# Side-chain recognition between a nanobody and a Collinsella protein

The target was the plasmid stabilization system protein from Collinsella.

Target sequence: MKRSRLPTTSRHVMAYKVIETDAVRDELVRTLDYLEFVLFESSFAKKLAGAYLEFLGNIKSFPAMCPEARDSRLRAAGYRKASLLGYVVLYLVKGDTVAVVHLFHQSQDYAQLV

Starting nanobody (VHH), numbered sequentially along the chain: EVQLVESGGGLVQAGGSLRLSCAASGFTVSSAVMSWYRQAPGKQRVVVASINRSGGTYYSNSVKGRFTISRDNAKNTVYLQMNSLKPEDTAVYYCAAFLFNTITLTQSEYWGQGTQVTVSS

The predicted pose of the binder on its target:
């Protein structure tokens, strides 16, 4: 039987399990493909991919390193926001699991899309 | 083959200092996120410090101001300088590496075998 993914309840932090949703993976791939094959920005696409993967490694250790989302609805839902080279990654910390749920360009009105 | 070998642990009096080393092979430490974790007897393994590819550092609240993570790219080694040690710092300390493949969009993690640190009061 798998362990429950309970909310944080004063437990000592272990290495967090990081889960990416299908949405964030699709958004990442679409973004990287657009940068590389439409805009011909392959060097920047590689940099963004590296920044994203590094972010995944960082929040495994320090899930609260990024600020809460400024939008009041997203903040009330517990979303945190990472800024990665002009992109915004939204994630949630629930117990010993970090769910990475969306990637948007910073110019998007992403609060309406979540 | 990726390997991480910790060293520098030992017995030290409270208030003392110790420097841990993590010698890496099979990858370049500056291309990875490198972290120190610790596990006290009967407890879960918890993060201590991390250093990212650009050199940015992060610390758990329990060690901020006392511990410093650093790396020496020429020696392919990561360090944890531990000052003002307390009995509650007693644990096995583990080095971890998080490697990236930007083509496959994957992350891999590797762990050392650990080095014991014992702080006596």
């Amino acid at each position: 039987m798998k362990r429950s993914r309970l909310p944080t309840t004063s437990r000592h932090v272990m290495a967090y399990k990081v889960i990416e949703t299908d949405a964030v993976r699709d958004e990442l791939v679409r973004t990287l493909d657009y940068l590389e094959f439409v805009l011909f920005e392959s060097s920047f696409a590689k940099k963004l991919a590296g920044a994203y993967l590094e972010f995944l490694g960082n929040i495994k250790s320090f899930p609260a390193m990024c600020p809460e989302a400024r939008d009041s609805r997203l903040r009330a839902a517990g979303y945190r926001k990472a800024s990665l080279l002009g992109y915004v990654v939204l994630y949630l910390v629930k117990g010993d699991t970090v769910a990475v749920v969306h990637l948007f360009h910073q110019s998007q009105d992403y609060a309406q899309l979540v | 083959e990726v390997q991480l070998v910790e060293s520098g642990g030992g017995l030290v009096q409270a208030g003392g200092s110790l420097r841990l080393s993590c010698a890496a092979s099979g990858f370049t430490v500056s291309s990875a996120v490198m972290s120190w974790y610790r596990q006290a007897p009967g407890k879960q393994r918890v993060v201590v410090a991390s250093i990212n590819r650009s050199g940015g550092t992060y610390y758990s609240n329990s060690v901020k101001g006392r511990f410093t993570i650093s790396r020496d790219n020429a020696k392919n080694t990561v360090y944890l300088q531990m000052n003002s040690l307390k009995p509650e710092d007693t644990a096995v300390y583990y080095c971890a590496a998080f490697l990236f493949n930007t083509i496959t969009l994957t992350q891999s993690e590797y762990w050392g075998q650990g080095t014991q640190v014992t702080v006596s009061s």

All structures and outcomes below were predicted by computation, and none was tested experimentally.

## 1. F98->G

The first candidate removed the ring of binder F98, which lay in CDR3 against target K60. Introduced into the starting design, the initial reference, F98->G severely impaired predicted binding. No reliable binding pose emerged. Glycine probably cost both a packing surface and some loop rigidity.

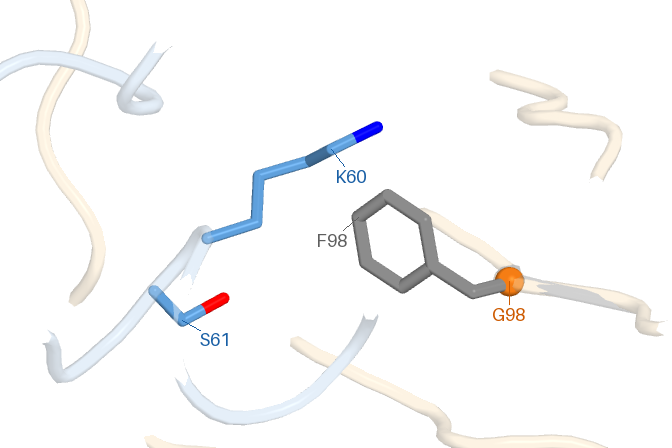
F98->G laid onto the earlier design's pose, with the old side chain in gray, the new residue in orange, and target K60 and S61 in blue. Here and below, any dashes link polar atoms that lie close in one sampled model; a bond that most other predictions lack is treated as absent in the text.

## 2. Y58->N

Binder Y58, in CDR2, rested on target F62 and M65. Y58->N merited attention because it greatly weakened modelled binding. The candidate could not be placed with confidence. A short polar amide was presumably a poor substitute for a ring against these two hydrophobic loop residues.

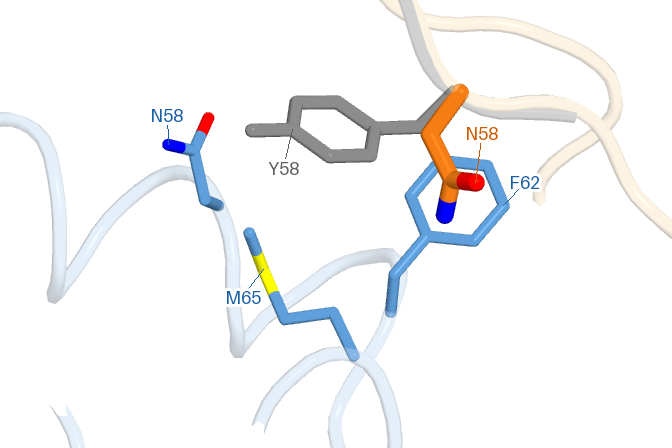
Binder Y58->N laid onto the earlier pose, with target N58, F62 and M65.

## 3. F100->W

The binder was altered by F100->W, enlarging a CDR3 ring that touched L53 and E54 on a target helix. Its predicted grip loosened sharply, and its position became uncertain. The indole may have been too bulky to lie against the helix.

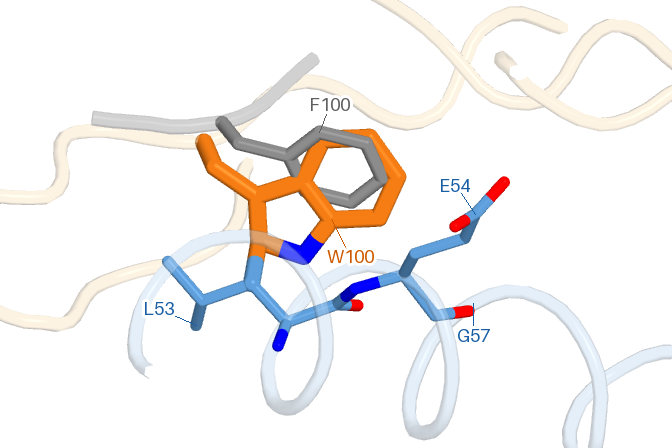
F100->W with target L53, E54 and G57.

## 4. Y58->W

Y58->W offered a larger ring in place of the tyrosine that met target F62 and M65. In this binder, the swap badly impaired computed binding and left no dependable pose. Taken with the asparagine result, this suggested that the patch suited tyrosine's particular size and shape.

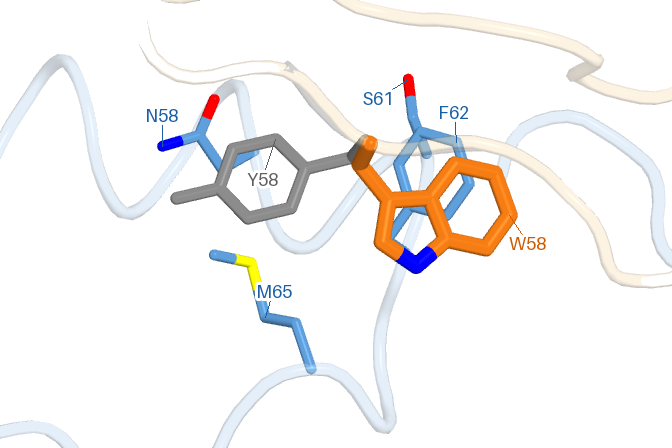
Binder Y58->W laid onto the earlier pose, with target N58, S61, F62 and M65.

## 5. L105->R

Binder L105, in CDR3, leaned on target L32 while its backbone hydrogen-bonded to target R25. L105->R was notable for a steep fall in predicted binding. No trustworthy complex resulted. Arginine probably spoiled a hydrophobic contact and brought a repelling charge near R25.

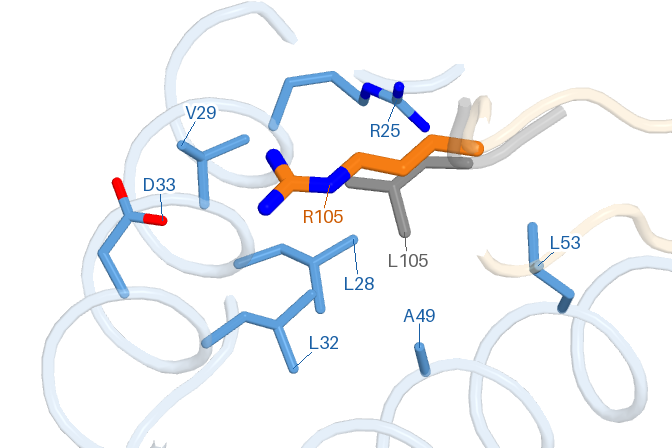
L105->R laid onto the earlier pose, with target residues including R25, L28, V29 and L32.

## 6. R53->K

Binder R53, in CDR2, touched target G50 and E54. It hydrogen-bonded to the G50 backbone and held E54 through both a salt bridge and a hydrogen bond from its own backbone. With R53->K, the modelled grip became far looser and the pose unreliable. Charge alone seemed insufficient, perhaps because lysine lacks arginine's flat array of hydrogen-bond donors.

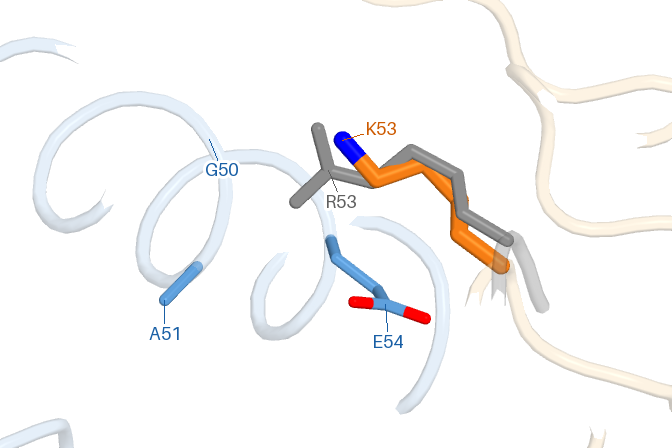
R53->K with target G50, A51 and E54.

## 7. F100->D

F100->D put a small acid where the binder's ring had met target L53 and E54. Once introduced, it strongly impaired predicted binding, and no clear pose remained. A carboxylate would be expected to cover the leucine poorly and repel the glutamate.

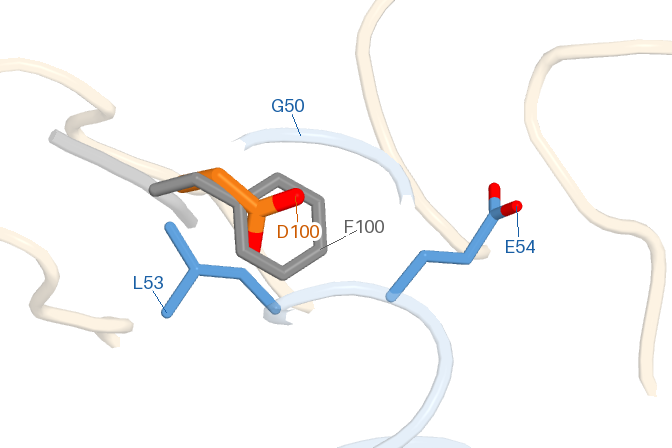
F100->D with target G50, L53 and E54.

## 8. R53->Y

R53->Y exchanged the arginine that held target G50 and E54 for a neutral ring. The swap deserved a look because it weakened computed binding, though less than lysine had. The pose was again uncertain. Loss of arginine's bonding pattern was a likely cause, but the contacts did not explain the milder penalty.

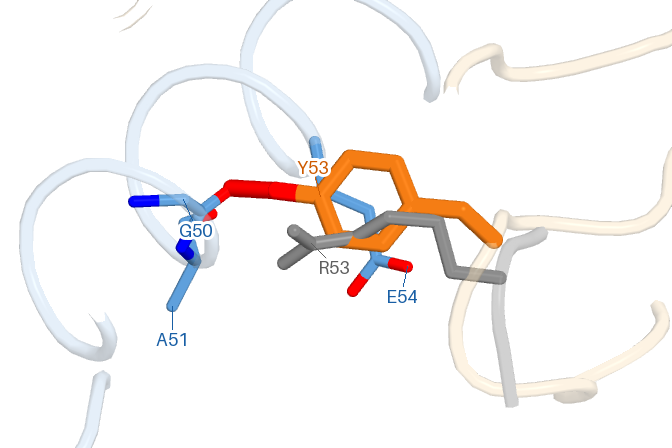
R53->Y with target G50, A51 and E54.

## 9. T102->I

The binder was changed by T102->I at a CDR3 position that touched target A49. Its predicted grip tightened, and this candidate became the reference. Binder I102 kept the A49 contact and also reached target K46. A larger, nonpolar side chain probably better matched the alanine methyl and the hydrocarbon stem of the lysine.

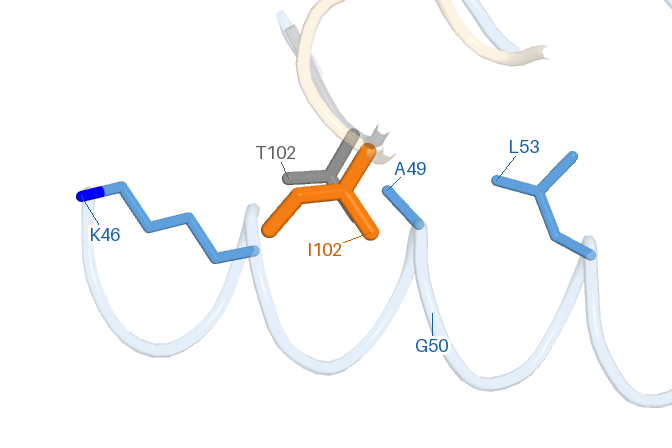
T102->I with target K46, A49, G50 and L53.

## 10. F100->Y

F100->Y added a hydroxyl to the ring lying on target L53 and E54. Introduced into the reference, which now carried I102, it impaired modelled binding. Tyrosine touched the same two residues, so the contacts did not account for the loss. The hydroxyl may have shed water without gaining a partner.

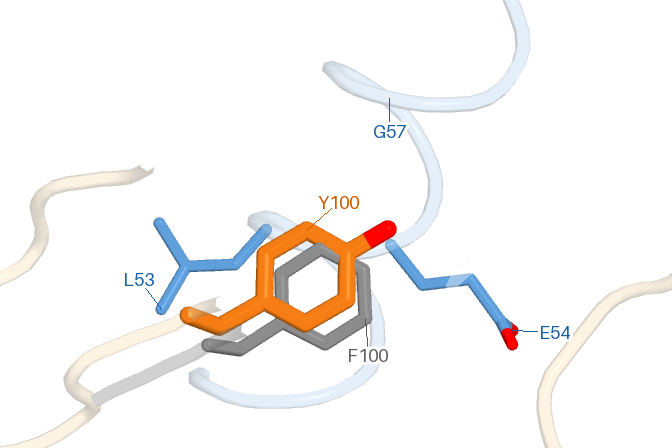
F100->Y with target L53, E54 and G57.

## 11. R53->K

Binder R53 still engaged target G50 and E54 in the reference containing I102. R53->K was instructive here because it again sharply reduced predicted binding, with no credible pose. The added CDR3 packing apparently could not make up for the missing arginine.

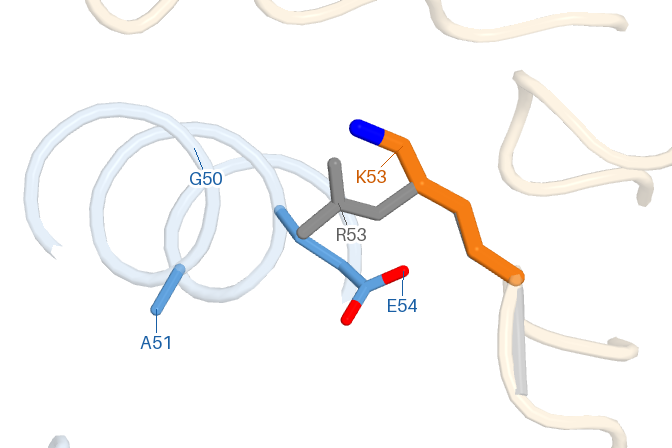
R53->K laid onto the earlier pose, with target G50, A51 and E54.

## 12. F100->I

The binder was altered by F100->I, trading the ring on target L53 and E54 for a branched aliphatic group. Its computed grip grew firmer, and I100 joined I102 in the reference. Isoleucine kept target L53 and touched G50 instead of E54. Given the results with tryptophan, tyrosine and aspartate, this helix face seemed to prefer something both compact and nonpolar, able to settle over the glycine.

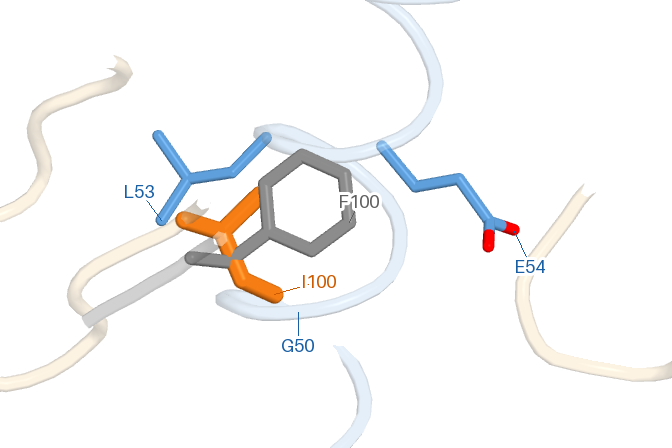
F100->I with target G50, L53 and E54.

## 13. E109->D

E109->D shortened a CDR3 acid that formed a salt bridge with target K60. In this binder, the swap greatly improved predicted binding and was carried into the reference. Binder D109 retained the bridge and also packed against K60, while binder Q107 lost a contact with target L56. The shorter side chain may have held the charge pair more snugly, with less flexibility to give up.

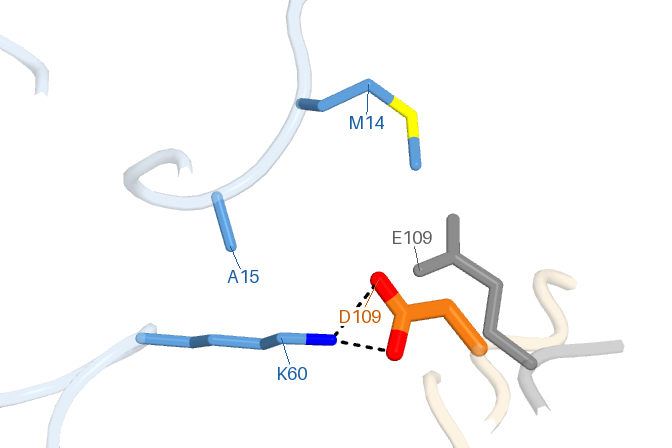
E109->D with target M14, A15 and K60.

## 14. D109->L

D109->L replaced the aspartate paired with target K60 by an uncharged residue of similar shape. It merited attention for a large drop in modelled binding. The candidate had no well-defined pose. Leucine cannot form a salt bridge, so aspartate's advantage probably depended on charge as well as length.

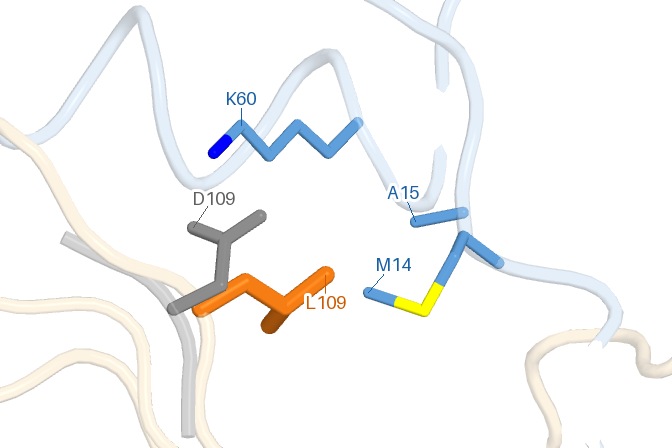
D109->L laid onto the earlier pose, with target M14, A15 and K60.

## 15. R53->K

The reference, now bearing I100, I102 and D109, was altered by R53->K at the arginine bonded to target G50 and E54. Its predicted grip slackened drastically, and its placement was once more doubtful. The same result in three backgrounds pointed to a specific need for the guanidinium group.

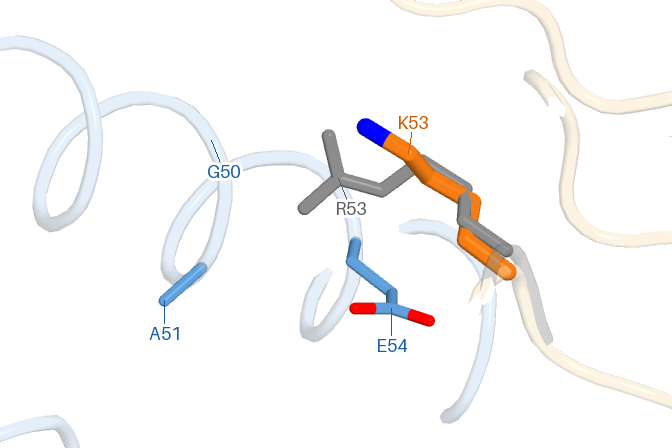
R53->K with target G50, A51 and E54.

## 16. Q107->I

Q107->I replaced a CDR3 glutamine that, in the current reference, hydrogen-bonded to target K60. When introduced, it had essentially no effect on computed binding, and the reference kept Q107. Isoleucine lay against target L56 and K60. Elsewhere, binder I100 exchanged target G50 for E54, and binder R45 lost contact with target V13. The new packing may have roughly offset the lost interactions.

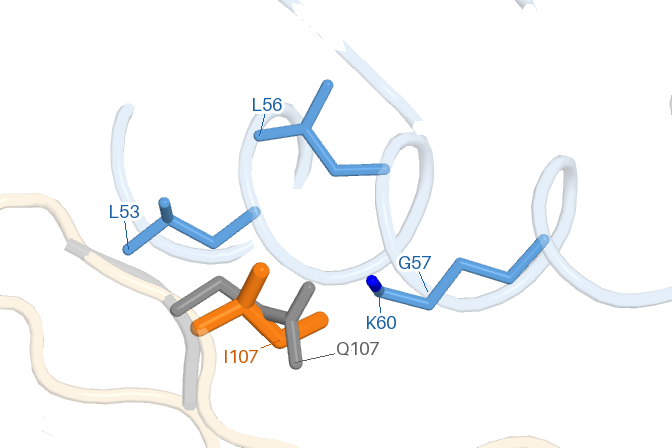
Q107->I with target L53, L56, G57 and K60.

## What the predictions favored

The best design was candidate 13, which combined F100->I, T102->I and E109->D. It had a confidently modelled interface and was predicted to bind far better than the start.

Final sequence: EVQLVESGGGLVQAGGSLRLSCAASGFTVSSAVMSWYRQAPGKQRVVVASINRSGGTYYSNSVKGRFTISRDNAKNTVYLQMNSLKPEDTAVYYCAAFLINIITLTQSDYWGQGTQVTVSS

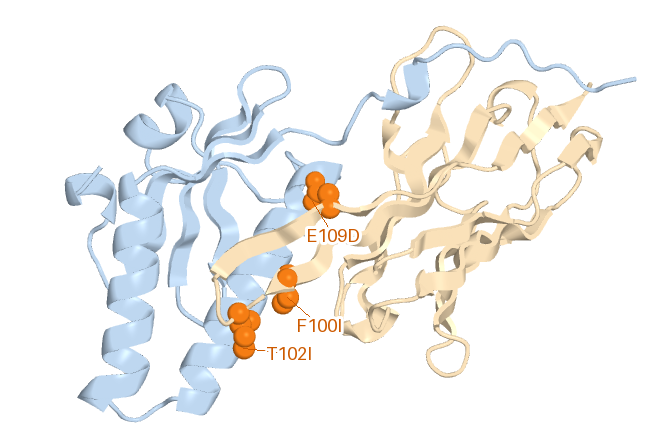
The final complex, with the target in pale blue, the binder in pale orange, and the side chains that differ from the start as orange spheres.

Along the target's helix, the predictions favored compact hydrophobic side chains: isoleucine at binder position 100 against target G50 and L53, and at 102 against target K46 and A49. They also favored two precisely shaped charges, arginine at 53 for target E54 and the G50 backbone, and aspartate at 109 for target K60.

Three further binder residues outperformed the few alternatives tried: Y58 on target F62 and M65, L105 on target L32, and F98, which in the final complex met target A15, G57 and K60. Position 107 accepted either glutamine or isoleucine. Binder V33 and N52 and framework residues Y37, R45, V47 and W111 also touched the target, but their preferences went untested.

The predictions disfavored larger rings or an acid at binder position 100, lysine or tyrosine at 53, asparagine or tryptophan at 58, glycine at 98, arginine at 105 and leucine at 109. Even where a swap preserved charge or aromatic character, modelled binding depended strongly on the length and shape of the side chain.